A nanobody against a carboxypeptidase regulatory-like domain

The target, a carboxypeptidase regulatory-like domain-containing protein from Betaproteobacteria: MSRRRVLLQAALGAAMLCLAPKDAAQPFMGQTVPVQGQLVSRNQGPVPGLTVFLLHPMLGRSMPSITDQYGRFGWVAIPLRPEAYFLEIYWGPNLVYRQAVQVMQPLTIAPIFL

The starting nanobody: QVQLQESGGGLVQPGGSLRLSCAASGRTSNIYSTSWFRQAPGKEREFVAVALSFGGRTFYADSVQGRFTVSRDDAKNTVYLQMNSLKPEDTAVYYCAIKKLTSSGRLRSYWGQGTQVTVSA

Modelled complex:
């Protein structure tokens, strides 16, 4: 948590005038979008209770999203980044699926069959 | 590999009850879930209920919620489907299916042979 950077930016930003977008902290410049998706069983049943992450090579791992009774998962605020994220799905400690995804706009990931 | 055997099907009057059993044998490790499906003549197979192996959570199709209950007996490697307040619409072949983690790191489904449930006056 870079509280001091945030405070300095807030104070200086109020000073104004957009003295220019300069070396402002990267989180200050970033935008976020919702990302969602659904796990679908090859046997057509639901796939609940699995843990889904988005992993960014530089920003790290998102908060976990646990699939609901319909296999749905998602996040309300994933940073827009040019680098691909990896969507990773776990059952306990076991990685059972990985896919590269681009997050360039609000995203509904194509159904993932398990 | 894992083998599943359903039992407990039969003929019952509307409003009656049946308990189905799904006994697993063979390679029963790494089971993620055990599910019940059913298929009526001329219809697609549909999901009925699922029990997750970890944490004991269960989920049901809307059409059976409140009437059917899934339970487990871990000592017997058996999952049960208690069906109450049966209706003619519940007539179908009921299948047990397991989804388990294989050595290749994939979840794969395995099916039983099915047991007939007939609800008729």
């Amino acid at each position: 948590m870079s509280r001091r950077r945030v405070l300095l930016q807030a104070a200086l930003g109020a000073a104004m005038l957009c003295l220019a977008p300069k070396d402002a902290a990267q989180p200050f410049m970033g935008q976020t979008v919702p990302v969602q998706g659904q796990l679908v069983s090859r046997n057509q049943g639901p796939v609940p209770g699995l843990t889904v992450f988005l992993l960014h090579p530089m920003l790290g791992r998102s908060m976990p999203s646990i699939t609901d009774q319909y296999g749905r998962f998602g996040w309300v605020a994933i940073p827009l980044r040019p680098e691909a994220y990896f969507l990773e799905i776990y059952w306990g400690p076991n990685l059972v699926y990985r896919q590269a995804v681009q997050v360039m706009q609000p995203l509904t990931i194509a159904p993932i069959f398990l | 590999q894992v083998q599943l055997q359903e039992s407990g099907g039969g003929l019952v009057q509307p409003g009656g009850s049946l308990r189905l059993s799904c006994a697993a044998s063979g390679r029963t490790s790494n089971i993620y879930s055990t599910s019940w499906f059913r298929q009526a003549p001329g219809k697609e197979r549909e999901f009925v209920a699922v029990a997750l192996s970890f944490g004991g959570r269960t989920f049901y199709a809307d059409s059976v919620q409140g009437r059917f209950t899934v339970s487990r007996d871990d000592a017997k490697n058996t999952v049960y489907l208690q069906m109450n307040s049966l209706k003619p619409e519940d007539t179908a072949v009921y299948y047990c299916a397991i989804k388990k983690l294989t050595s290749s790191g994939r979840l794969r489904s395995y099916w039983g042979q099915g047991t007939q449930v007939t609800v008729s006056a």

The target site comprised a loop running from S41 to P48 and a neighbouring hydrophobic patch around L50, W91 and V96. The binder laid framework residues F37, F47 and W111 and CDR2 residues L52 and F59 along the loop, while Y32 in CDR1 and L101 in CDR3 reached the patch. Numbering is sequential along each chain.

Every structure and binding outcome here was computed, not measured. Each design was built on the best so far, the template, and compared with it.

The first design, N30S+I31Q, changed CDR1 residues that only grazed target W91. Predicted affinity fell far below the template's. No reliable pose emerged, which such light contacts do not explain.

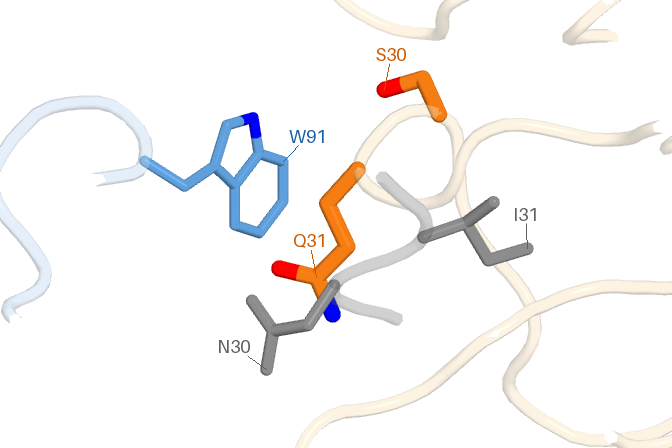
N30S+I31Q laid onto the earlier pose near target W91, with old side chains gray, new ones orange and target residues blue. These views use one predicted model apiece and draw its polar contacts as dashes; the text goes by what most predictions agree on, which may be fewer bonds.

L52K+K99D replaced a leucine resting on target P48 and a CDR3 lysine hydrogen-bonded to target S41 and the L114 backbone. The pair was predicted to weaken binding greatly. The model found no dependable placement, perhaps because lysine put charge against proline and aspartate could not donate the lost bonds.

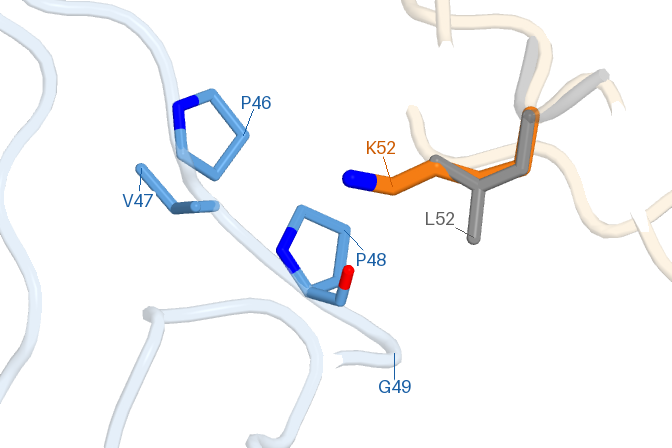
L52K laid onto the earlier pose beside target P46 to G49.

In I31V+L107F, the old residues brushed target W91 and, from CDR3, target L50. The computed effect was an improvement, and this became the template. V31 stayed peripheral, but F107 packed against target L50, W91, V96 and L114, and binder L101 gained target V96. The ring probably filled hydrophobic space that leucine had left open.

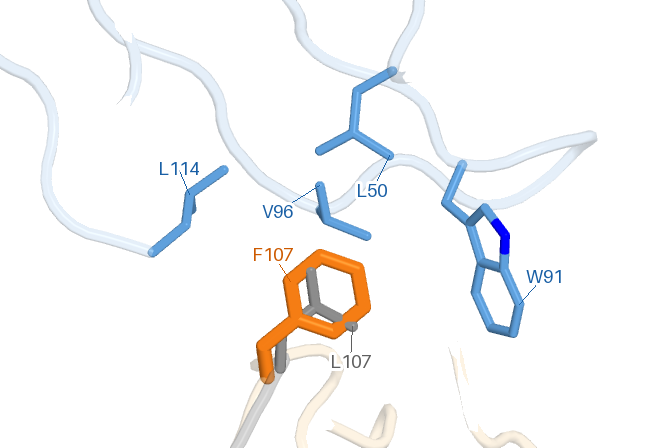
L107F with target L50, W91, V96 and L114.

L52S+F59Y altered the CDR2 pair on target P48, of which F59 also met target Q69. The modelled hold was much weaker. Y59 kept its partners and added target P46, but S52 hardly reached the proline, and nearby contacts shifted. Lost cover over P48 was a plausible cause.

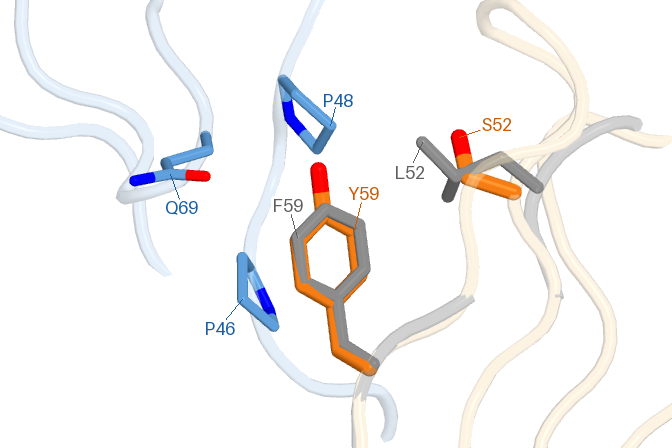
L52S+F59Y with target P46, P48 and Q69, the old binder laid onto the new pose.

L52Y+F107T exchanged the leucine on target P48 and the ring in the hydrophobic patch. It sharply weakened predicted binding and gave no convincing pose. Threonine was probably too small and polar for the patch, and tyrosine may have crowded the proline.

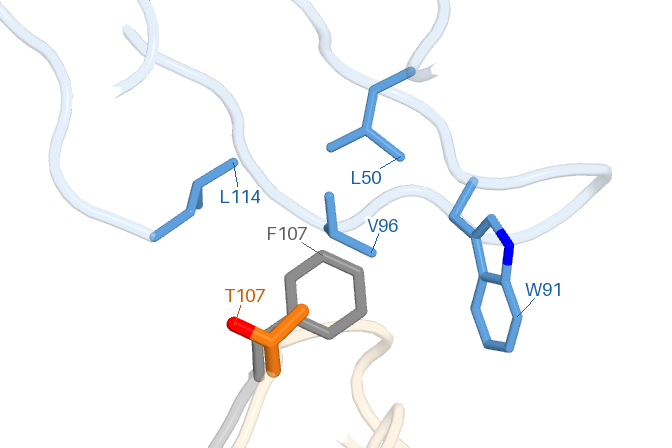
F107T laid onto the earlier pose among target L50, W91, V96 and L114.

T28I+K99G changed a CDR1 residue without a steady partner and the lysine bonded to target S41 and L114. Expected affinity was greatly diminished. The complex was left uncertain, most likely because glycine had no side chain to make those bonds.

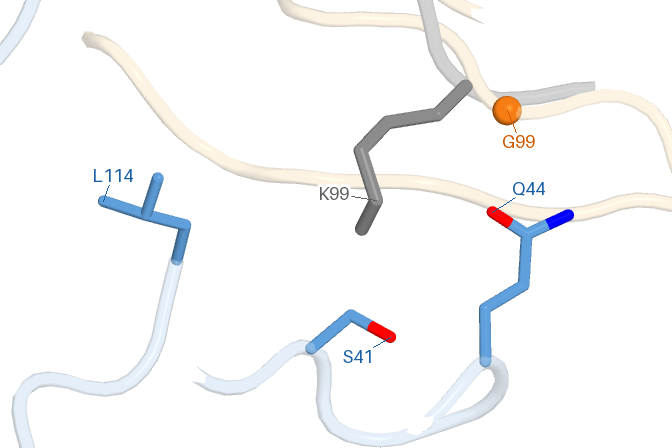
K99G with target S41, Q44 and L114.

K99R+S109G altered that lysine again, along with a CDR3 serine skimming target N43. It improved predicted binding and was carried forward. R99 kept the bond to the target L114 backbone and traded S41 for bonding and packing with Q44, which G109 grazed. Binder F37 also gained Q44, while F47 and W111 lost contacts with the target loop. Arginine's reach and extra donors probably suited this loop, though glycine may have helped by making room.

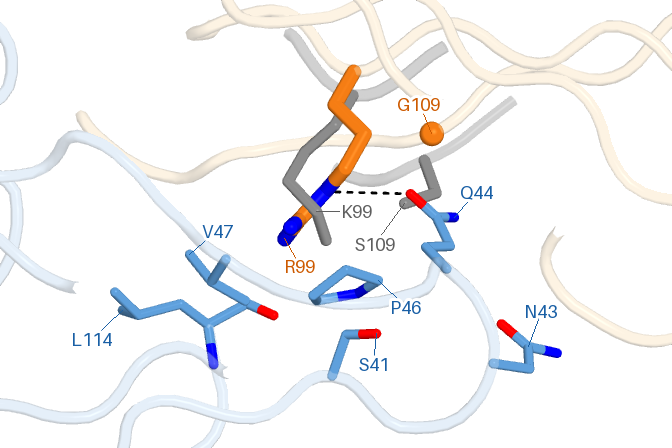
K99R+S109G with target S41, N43, Q44, P46, V47 and L114.

G105V+F107L changed a CDR3 glycine at the edge of target V96 and the ring on target L50, W91 and V96. The modelled effect was a reduction in binding. V105 only brushed target L95 and V96, L107 scarcely met L50, and binder L101 lost V96, suggesting an underfilled patch.

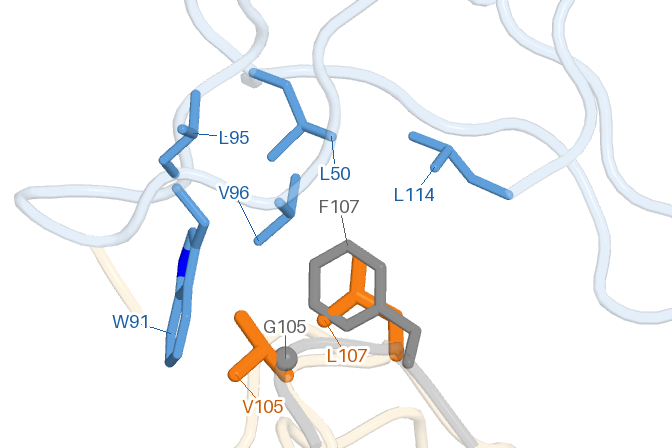
G105V+F107L with target L50, W91, L95, V96 and L114.

F107L+R108P replaced the same ring and an arginine lightly touching target Q44. The predicted hold was far weaker. L107 again made only glancing contacts, and L101 again lost target V96, implicating the shared mutation. P108 still skimmed Q44, so contacts did not explain the steeper fall; proline may have strained CDR3.

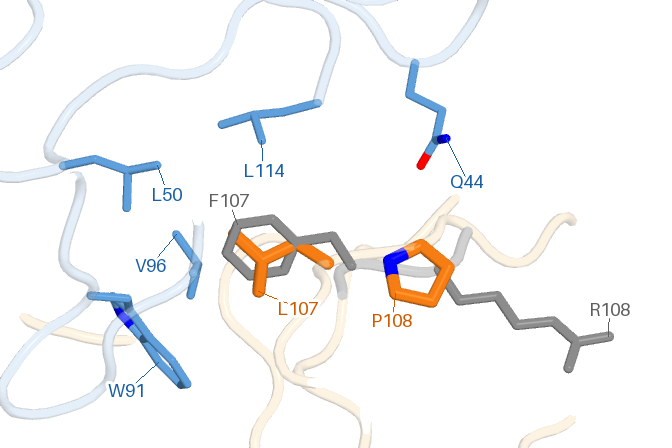
F107L+R108P with target Q44, L50, W91, V96 and L114.

L52F+L101T replaced the leucines on target P48 and on target W91, N94 and V96. It weakened computed binding severely, leaving no trustworthy pose. Threonine presumably offered the patch too little hydrophobic surface, though a ring at binder position 52 may also have fitted poorly.

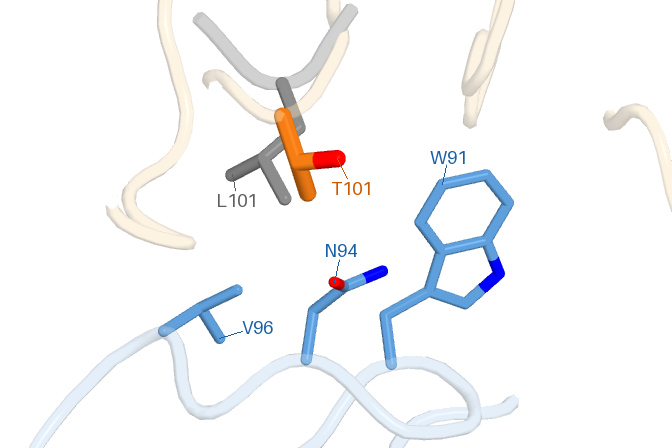
L101T with target W91, N94 and V96.

In R108Y+G109D, both original residues just reached target Q44. Predicted affinity dropped far below the template's. Y108 found no stable partner, while D109 packed and hydrogen-bonded with target N43. Binder F107 gained contacts, but Y32 lost target V47, and R99, despite a new bond to the target Q44 backbone, lost its packing there and its L114 bond. The nearby carboxylate may have disturbed the arginine.

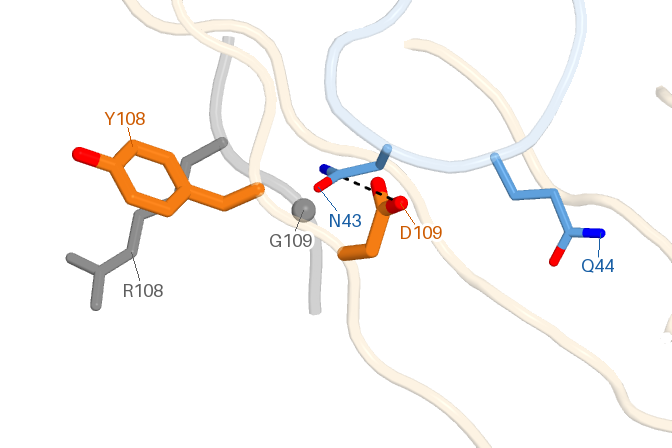
R108Y+G109D with target N43 and Q44.

Y32P+R99L removed a tyrosine that lay on target V47, L50 and W91 and bonded to the P48 backbone, plus the arginine engaging target Q44 and L114. It was predicted to weaken binding drastically. No clear pose remained, probably because neither replacement could donate a side-chain hydrogen bond.

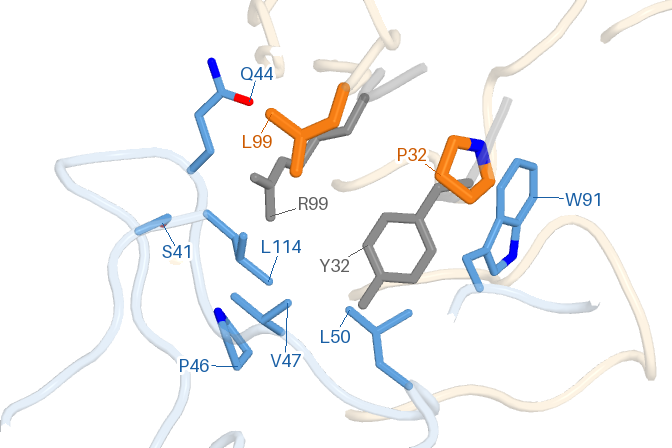
Y32P+R99L laid onto the earlier pose with target S41, Q44, P46, V47, L50, W91 and L114.

Y32I+R108L changed that bridging tyrosine and the arginine at the fringe of target Q44. The computed effect was a large reduction. The binder again lacked a credible placement, suggesting that an aliphatic side chain could not replace tyrosine's ring and hydroxyl.

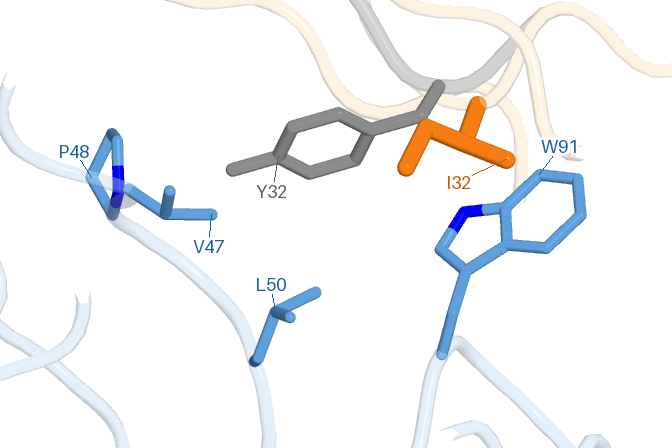
Y32I with target V47, P48, L50 and W91.

F54Y+L101F altered a CDR2 ring grazing target W91 and the leucine on target W91, N94 and V96. The modelled hold was stronger, making this the template. Y54 packed against target W91, G92 and P93, and F101 against L50, W91 and V96, while binder Y32 and F107 gave up W91. R99 left target L114 to bond with S41 and more of the loop backbone. Fuller aromatic cover of the patch probably helped, but neither mutation could be credited alone.

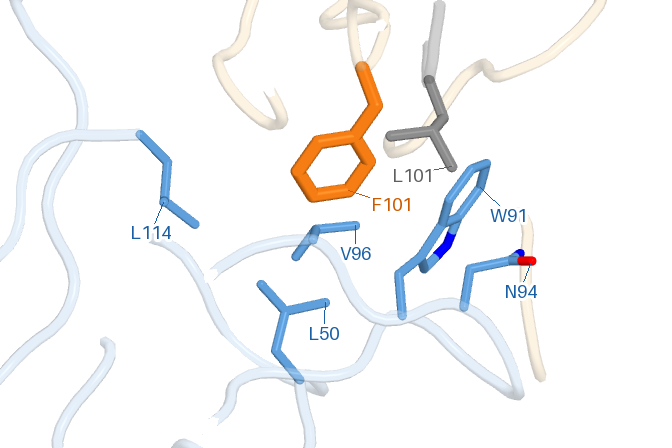
L101F with target L50, W91, N94, V96 and L114.

R99M+G109M replaced the arginine bonded to target S41 and the Q44, G45 and P46 backbone, and a glycine whose own backbone now bonded to Q44. It greatly weakened predicted binding, and no pose was well supported. Methionine could not supply arginine's hydrogen bonds, and bulk at 109 may have crowded the loop.

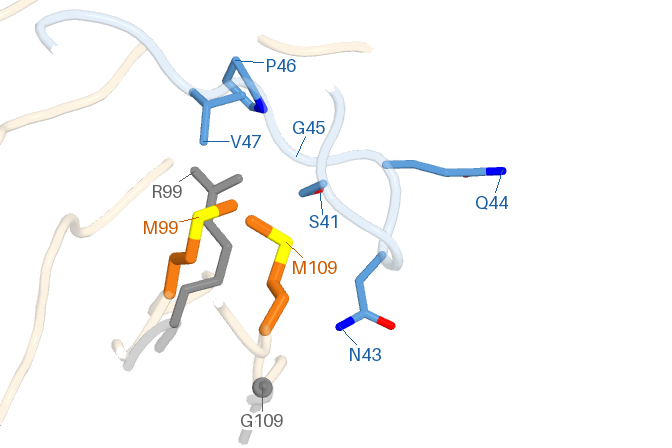
R99M+G109M with target S41 and N43 to V47.

F101W+R106S changed the ring on target L50, W91 and V96, and a CDR3 arginine that packed against target L114 and bonded to the F113 backbone. Expected affinity was diminished. W101 lost target L50, S106 had no lasting contact, and R99 slipped from target S41 back toward L114. Tryptophan may have been too large, or serine too short.

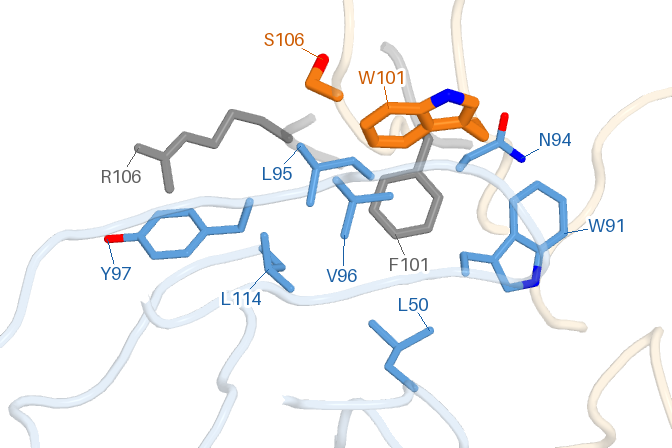
F101W+R106S with target L50, W91, N94 to Y97 and L114.

The best design carried I31V+F54Y+K99R+L101F+L107F+S109G. It was predicted to bind far better than the start, through a confidently modelled interface.

Its sequence: QVQLQESGGGLVQPGGSLRLSCAASGRTSNVYSTSWFRQAPGKEREFVAVALSYGGRTFYADSVQGRFTVSRDDAKNTVYLQMNSLKPEDTAVYYCAIRKFTSSGRFRGYWGQGTQVTVSA

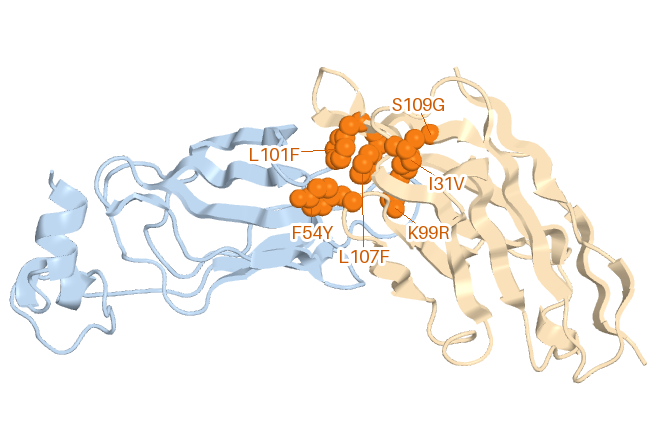
The final complex, target pale blue and binder pale orange, with side chains that differ from the start as orange spheres.

With every mutation tested in a pair, individual preferences remained inferences. The predictions favored aromatic cover of the target's hydrophobic surface: binder Y54 over W91 to P93, F101 over L50, W91 and V96, and F107, which ended up against S41, V47 and L114. Along the target loop they favored a long, positively charged donor at binder position 99, with arginine in the best design and a small residue at 109. They also favored keeping binder Y32 for its packing and backbone bond, L52 and F59 over target P48, framework F37 and F47 along the loop, and R106 at the target's C-terminus.

The changes to avoid, by these predictions, were losing the donor at binder position 99 or the ring at 32, shrinking 101 or 107, enlarging 101 to tryptophan, adding bulk or negative charge at 109, and making 52 polar or aromatic.